# Nanobody swaps against a DUF4258 domain

A phenylalanine on one of the target's β-strands marks this site, offering an aromatic ring to the loops of a nanobody. The target is a DUF4258 domain-containing protein from Thermomonosporaceae. Every structure and binding effect described here was computed rather than measured.

Target sequence: MNPYRTVFTDEADLEVRGLPKRPSVALYDTLVEVSRDPWQRTHRDAVMGDEAFRFATFDHGDGVVHVWINEQDRIVIVQSITWIG

Starting nanobody: EVQLVESGGGVVQPGRSLRLSCAASGFTFGLVIDHWVRQAPGKGLEWIGNIFGRRGALYNPSLKSLVTISRDDSTNTLYLQMNSLRAEDTAIYYCARISISRGDDPEPEVSWGKGTLVTVSS

Backbone model:
């Protein structure tokens, strides 16, 4: 199977541009793994409740990226990125 | 284990504003994603939004103009500011916390508060 295509919302794009280089590299490595198997490589947000609203951690748990999985179009939409390192 | 206690609920007139608090206690090693959710009488749970850190807030699009979520890390307290309240905002309001362990294979844990009732009535 081909990897999912990764796209960023305008808000997420601004957030990634604000990251230092090291956590940014960690984020991109995580997003590569997510794109290959997004359902397995993310966690369901059990509070929000929508199966397609997911999150993954990066940088040893210092960062969280929230994504929406569009299974029909095989797209991972990056919704938000937060790093507290 | 994380414990969450909501407060600030009560009876309020339409058109008023209200701020709810969620005090968190207990031990956490990693990062947290904090949520507000509500349940109106006879309805299912409605997600209001979440916050990660102090600036990673996401909101239910239908409520985004009416609510603001914030967090004070020094007191470990989550807030929900609600404006221009209407009768349909009557609900039990819950906070919830997803705790994310550090490491290679994090195992998220979910904690829920018991809820605080907001009644919007004349």
């Amino acid at each position: 199977m081909n990897p999912y295509r990764t796209v960023f919302t305008d808000e997420a794009d601004l957030e990634v541009r604000g990251l230092p280089k090291r956590p940014s590299v960690a984020l991109y490595d995580t997003l590569v793994e997510v794109s290959r198997d997004p359902w397995q490589r993310t966690h369901r947000d059990a509070v929000m409740g929508d199966e397609a609203f997911r999150f993954a951690t990066f940088d040893h748990g210092d960062g969280v990226v929230h994504v929406w999985i569009n299974e029909q179009d095989r797209i991972v939409i990056v919704q938000s990125i937060t790093w507290i390192g | 284990e994380v414990q969450l206690v909501e407060s600030g609920g009560g009876v309020v007139q339409p058109g008023r504003s209200l701020r709810l608090s969620c005090a968190a206690s207990g031990f956490t090693f990693g990062l947290v994603i904090d949520h507000w959710v509500r349940q109106a009488p006879g309805k299912g749970l409605e997600w209001i939004g979440n916050i990660f850190g102090r600036r990673g807030a996401l909101y239910n699009p239908s409520l985004k103009s009416l609510v603001t979520i914030s967090r004070d890390d020094s007191t470990n307290t989550l807030y929900l500011q609600m404006n221009s309240l209407r009768a349909e905002d009557t609900a039990i309001y819950y906070c919830a916390r997803i705790s994310i362990s550090r490491g290679d294979d994090p195992e998220p844990e979910v904690s829920w508060g018991k809820g605080t009732l907001v009644t919007v009535s004349s």

Numbering is sequential along each chain, with no antibody scheme, and all swaps are in the binder. At the start, that phenylalanine, target Phe55, was surrounded by binder Ile33, Ile98, Ile100 and Pro108. Target Val47, on a loop, nestled among framework and CDR3 side chains, while binder Leu31 and Phe52 met target Val64.

## 1. P108A

Compared with the starting design, the binder carrying P108A showed a predicted loss of affinity. In CDR3, Pro108 had rested against target His43 and Phe55, whereas alanine only grazed Phe55. Binder Trp47 also lost target Val47. Alanine was probably too small to cover these rings, and proline stayed.

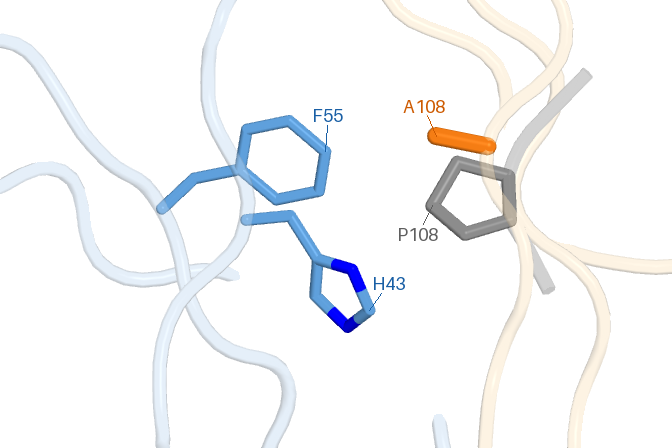
P108A beside target His43 and Phe55, with the old side chain gray, the new one orange and target residues blue. Throughout, dashed lines are the polar contacts of just the one model drawn; only those that persist from model to model count as bonds in the text.

## 2. L31I

Per the model, L31I probably boosted affinity. This CDR1 position kept its contacts with target Asp62, Gly63, Val64 and Ile84 and added Thr82. Binder Phe52 gained target Ile81, although binder Trp47 lost target Val47. Branching closer to the backbone may have fitted this surface better. The variant became the best design so far.

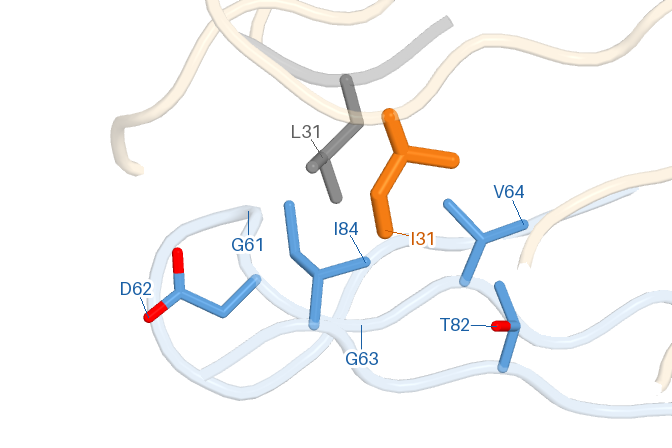
L31I with target Asp62, Gly63, Val64, Thr82 and Ile84.

## 3. I31W and F52H

I31W with F52H amounted to a large downgrade in predicted binding. Trp31 hydrogen-bonded to the backbone of target Gly61 but gave up Asp62, Gly63 and Thr82. In CDR2, His52 lost target Ile81 and formed hydrogen bonds to His66, Ser80 and Thr82. Binder Gly103 lost its backbone bond to target His60. Tryptophan's bulk or the cost of burying histidine may have outweighed the new bonds. Both swaps were dropped.

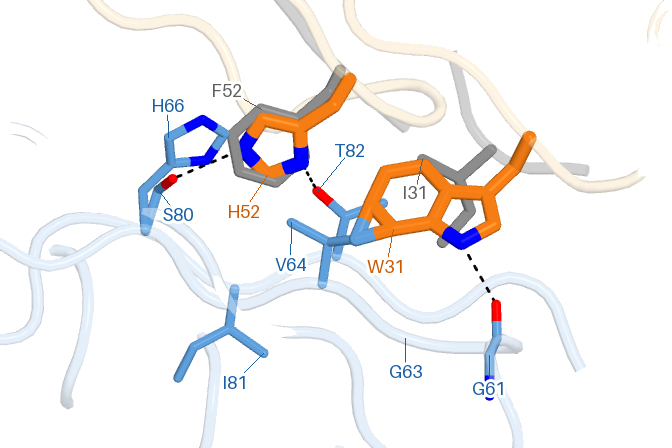
I31W and F52H with target Gly61, Val64, His66, Ser80 and Thr82.

## 4. F52V

F52V improved computed affinity and was carried forward. Phe52 had touched target His66, Ser80, Ile81 and Thr82; valine kept only Thr82, while binder Ile100 picked up target Thr57. These contacts do not readily explain the gain, though a smaller side chain may have let the loops settle more comfortably.

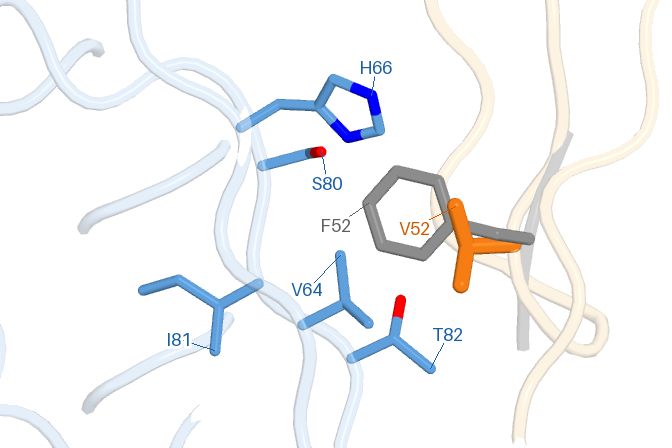
F52V with target His66, Ser80, Ile81 and Thr82.

## 5. A57T, P108I and E109F

According to the prediction, A57T, P108I and E109F together made the binder better at holding the target. Ile108 met target His43 and Phe55, as proline had. Binder positions 57 in CDR2 and 109 in CDR3 made no lasting contact before or after. Fuller coverage of the rings by isoleucine would fit the earlier loss with alanine, but no swap was isolated. All three entered the best design so far.

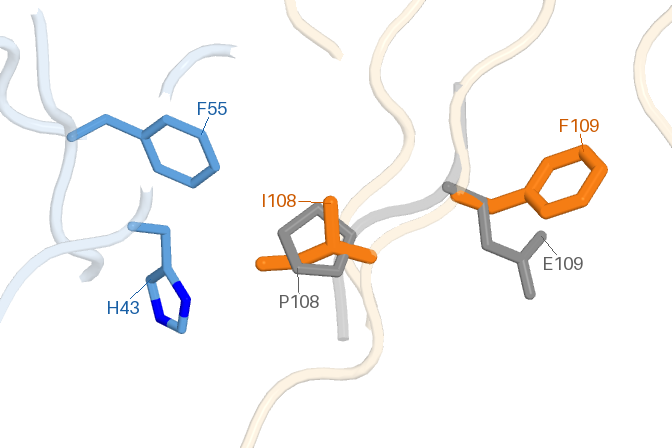
P108I and E109F with target His43 and Phe55.

## 6. I100L

Compared with the best design so far, the binder carrying I100L showed essentially no change in predicted affinity. Leucine at this CDR3 position kept target Phe55 but lost Thr57, while binder Gly103 gained a backbone hydrogen bond to target Gly61. The changes may have cancelled, and Ile100 stayed.

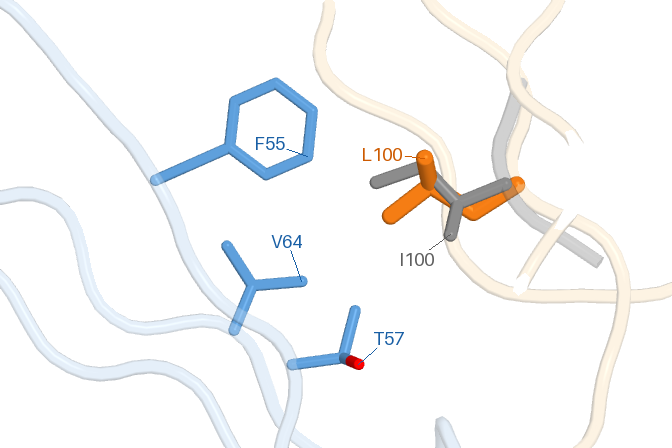
I100L with target Phe55, Thr57 and Val64.

## 7. I31K, L58F and G103Y

Per the model, I31K, L58F and G103Y probably lowered affinity sharply. Lys31 formed a salt bridge with target Asp62 but left Gly63 and Val64, and binder Arg102 lost its own bridge to that aspartate. In CDR2, Phe58 exchanged target His66 and Ser80 for Trp68. Tyr103 lost glycine's backbone bond to target His60, which binder Asp104 also released. Any of these disruptions could have mattered, and no swap was kept.

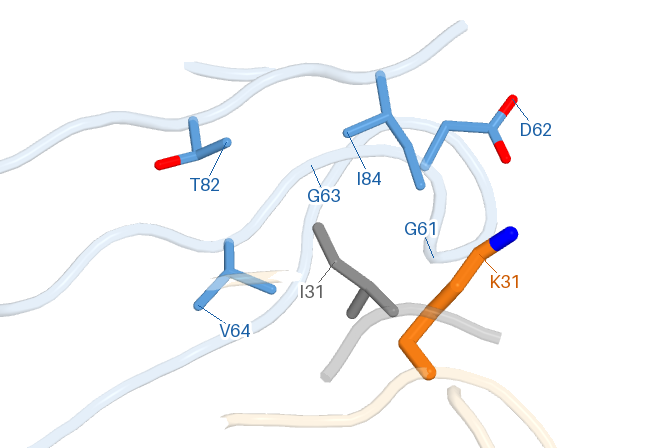
I31K with target Gly61, Asp62, Gly63, Val64 and Ile84.

## 8. L58I and I100L

L58I with I100L was roughly neutral for modelled binding and was not adopted. Ile58 retained target Phe53, His66 and Ser80 but lost Gln79, and Leu100 again lost target Thr57. The backbone of binder Val52 gained a hydrogen bond to target Thr82. Since I100L alone had been neutral, position 58 seemed to accept either aliphatic shape.

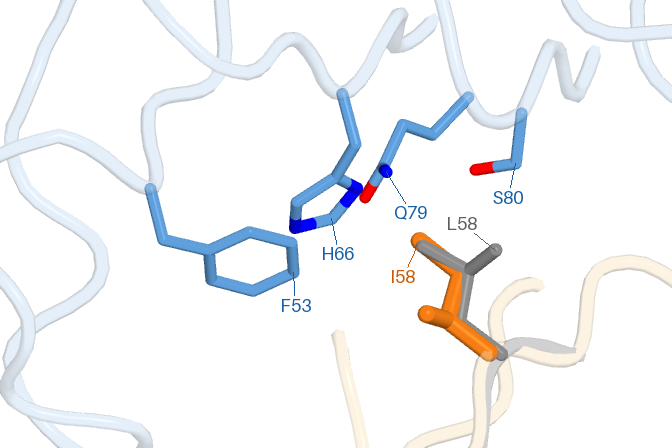
L58I with target Phe53, His66, Gln79 and Ser80.

## 9. L58K and A96V

L58K with A96V greatly weakened predicted affinity. Lys58 traded leucine's packing against target Phe53, His66, Gln79 and Ser80 for a salt bridge to Glu11 and a hydrogen bond to the Gln79 backbone. At the base of CDR3, Val96 still touched target Val47, but binder Ile98 and Trp112 no longer did. Lost nonpolar coverage, crowding around Val47 or both could explain the result. The pair was discarded.

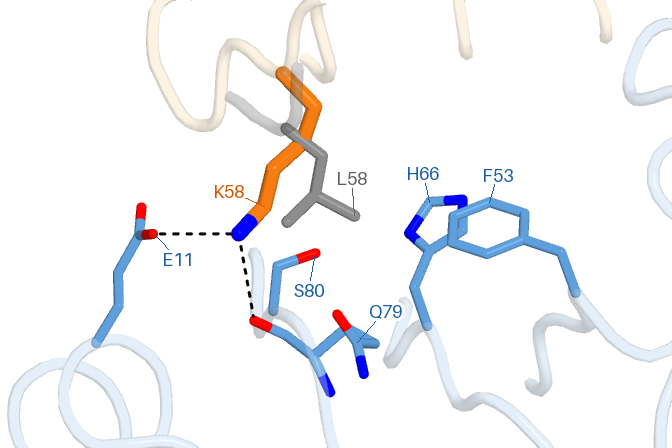
L58K with target Glu11, Phe53, His66, Gln79 and Ser80.

## 10. G56T

According to the prediction, G56T made the binder little better or worse at holding the target. In CDR2, Gly56 had only brushed target Glu15 and Thr82, whereas threonine hydrogen-bonded to Thr82. Such a bond may merely have replaced one to water. Glycine remained in the best design so far.

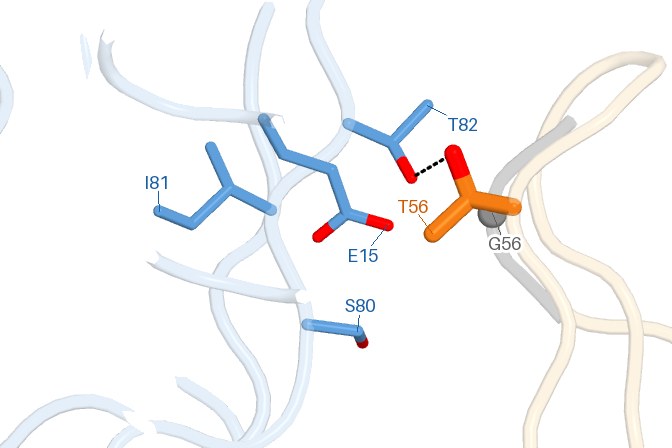
G56T with target Glu15 and Thr82.

## 11. I33L and R102K

Against the best design so far, the binder carrying I33L and R102K showed a computed loss of affinity. Leu33 in CDR1 kept target Phe55 and His66, and Lys102 in CDR3 kept the salt bridge to target Asp62. Binder Ile31 gained contact with that aspartate, but binder Ile98 lost target Phe55. These conservative swaps may have disturbed the fit around the ring, though neither could be blamed alone. Both were dropped.

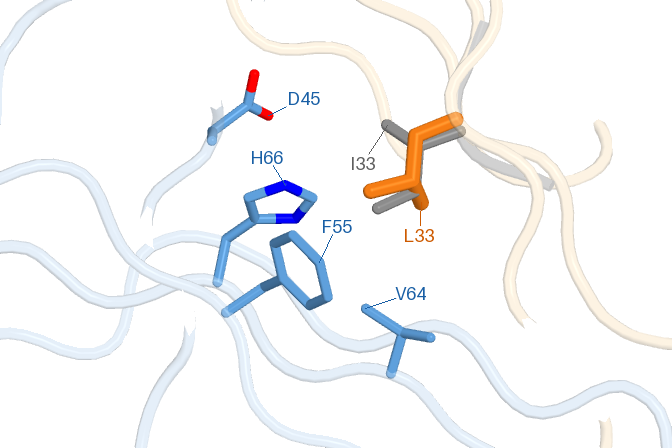
I33L with target Asp45, Phe55, Val64 and His66.

## 12. I98E and D104F

The model indicated that I98E with D104F probably cut affinity severely. Ile98 had lain against target Asp45, Val47 and Phe55. Glutamate instead bonded to the backbone of target Ala46 and brought a negative charge near Asp45, which lost its hydrogen bond to binder His35. Further along CDR3, Phe104 lost aspartate's bond to target His60, and binder Gly103 lost its bond there too. Repulsion and lost contacts plausibly both contributed, and neither swap was kept.

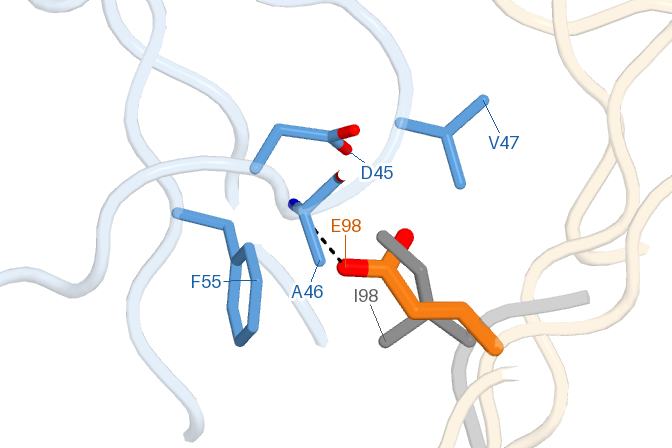
I98E with target Asp45, Ala46, Val47 and Phe55.

## 13. I31V, I98P and G103R

I31V, I98P and G103R added up to a major downgrade in predicted binding. Val31 exchanged target Gly63 for Asp62, while Pro98 kept none of isoleucine's contacts. Arg103 only skimmed target His60, whose hydrogen bonds to binder positions 103 and 104 disappeared. Vacating the space between target Val47 and Phe55 was a likely cost, though not one tested alone. The variant was set aside.

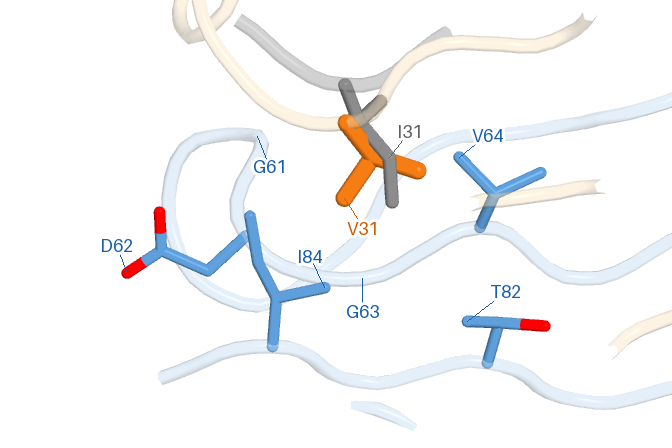
I31V with target Asp62, Gly63, Val64 and Ile84.

## 14. G53N, R54S and L58I

The CDR2 swaps G53N, R54S and L58I left computed affinity about where it was. Asn53 reached target Ile84, where glycine had only grazed Thr82. Binder position 54 stayed clear of the target, and Ile58 again lost target Gln79. This stretch appeared tolerant, but the best design so far stood.

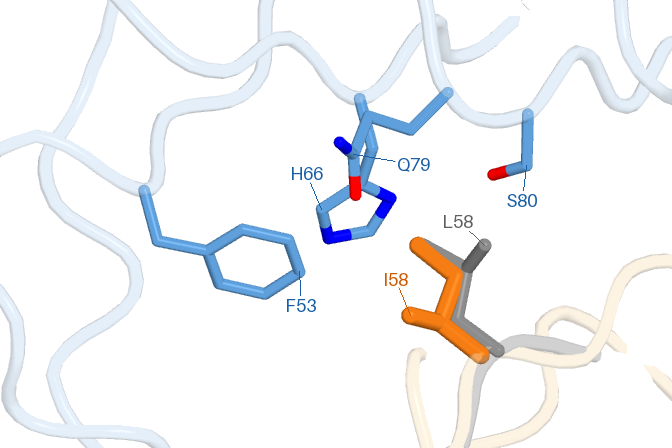
L58I with target Phe53, His66, Gln79 and Ser80.

## 15. P106E

In the prediction, P106E left the binder about equally able to hold the target. Pro106 in CDR3 had scarcely reached target His43 and Thr57, and glutamate hydrogen-bonded to both. However, binder Gly103 and Asp104 lost their bonds to target His60. One set of polar contacts apparently replaced another, and proline stayed.

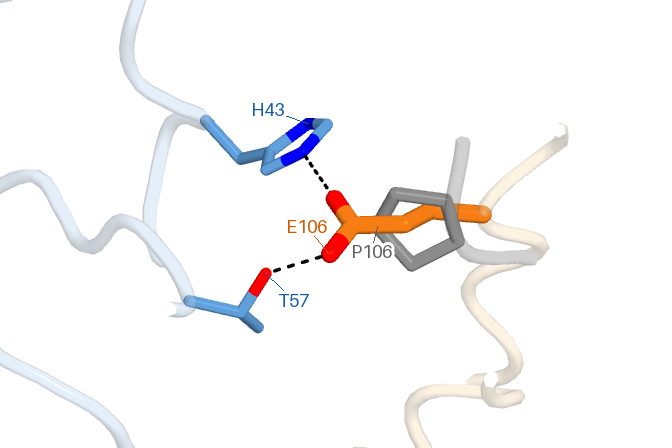
P106E with target His43 and Thr57.

## 16. G56T and I100Y

Compared with the best design so far, the binder carrying G56T and I100Y showed a predicted gain in affinity, and both swaps were kept. Thr56 again bonded to target Thr82. Tyr100 left target Phe55, kept Thr57, reached Gly61 and Val64, and hydrogen-bonded to the Gly61 backbone.

Binder Phe29 gained target Gly61, and binder Ile31 gained target Thr82 and Trp83. In exchange, binder Leu58 lost target His66 and Ser80, and binder Arg102 lost its salt bridge. Because G56T alone had been neutral, tyrosine probably drove the gain, though cooperation remained possible.

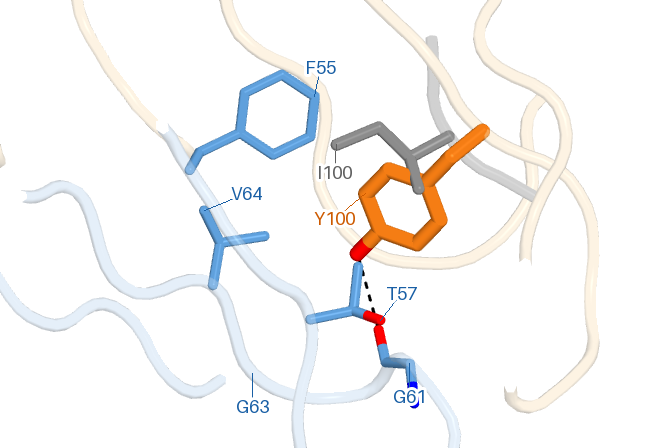
I100Y with target Phe55, Thr57, Gly61 and Val64.

## 17. F29L

Per the model, F29L probably lowered affinity. Phe29 in CDR1 had lain against target Gly61, whereas leucine found no stable partner. Binder Ile31 lost target Trp83, and binder Val52 lost target His66. Binder Arg102 regained its bridge to target Asp62 and bonded to the His60 backbone, apparently without compensating. A flat ring may suit the exposed backbone of a glycine, and Phe29 was retained.

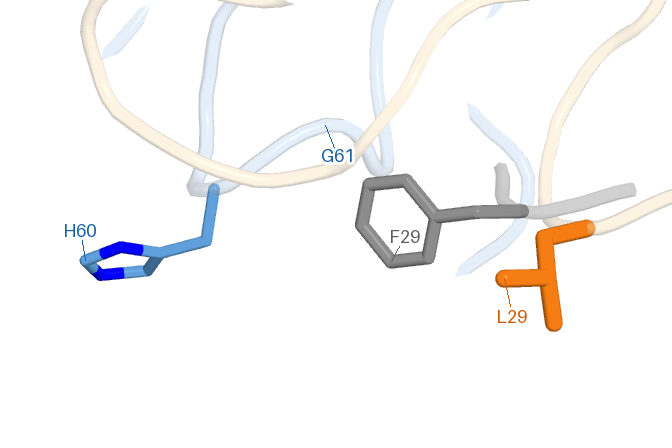
F29L with target His60 and Gly61.

## 18. A96I and Y100H

A96I with Y100H was a downgrade to modelled binding. His100 preserved tyrosine's hydrogen bond to target Gly61 but lost Val64. Ile96 still touched target Val47, while binder Ile98 lost it, as in the variant containing A96V. Binder Ile31 and Leu58 also lost target Trp83 and Gln79, respectively. Crowding at position 96 or the smaller ring at 100 could have been responsible. Neither swap was kept.

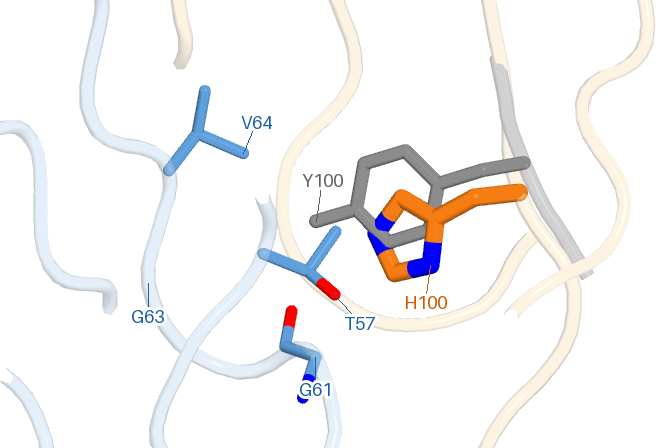
Y100H with target Thr57, Gly61 and Val64.

## The resulting design

Variant 16 was the overall best, with far better predicted binding than the start. It carried L31I, F52V, G56T, A57T, I100Y, P108I and E109F, and its interface was modelled with confidence.

Final nanobody: EVQLVESGGGVVQPGRSLRLSCAASGFTFGIVIDHWVRQAPGKGLEWIGNIVGRRTTLYNPSLKSLVTISRDDSTNTLYLQMNSLRAEDTAIYYCARISYSRGDDPEIFVSWGKGTLVTVSS

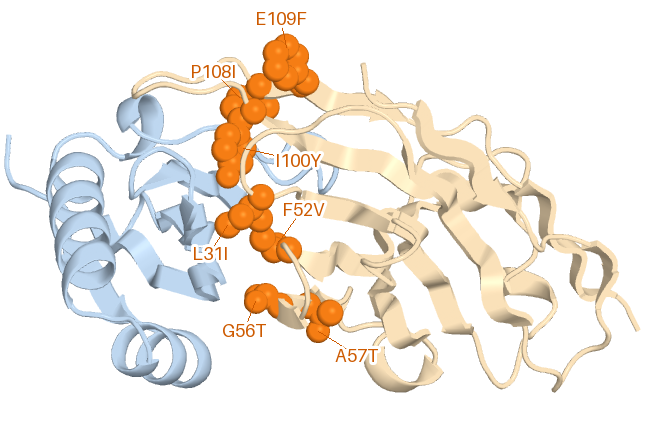
The final complex, with the target pale blue, the binder pale orange and side chains that differ from the start as orange spheres.

## What this target wants

The predictions favored a closely fitted, mostly nonpolar surface. Isoleucines at binder positions 33, 98 and 108 covered target Phe55, while binder His35, Ala96, Ile98 and Trp112 enclosed target Val47. Near target Val64 and Thr82, the preferred binder residues were the β-branched Ile31 and Val52. Target Gly61 was best served by aromatic rings at binder positions 29 and 100, with Tyr100 adding a hydrogen bond to its backbone. Leucine or isoleucine at binder position 58 suited target Phe53.

The predictions argued against alanine at binder position 108 and leucine at 29. Combined swaps gave less direct warnings against charges at 31, 58 or 98, tryptophan at 31, proline at 98 and larger side chains at 96. New hydrogen bonds and salt bridges generally brought no predicted benefit unless the nonpolar fit improved with them.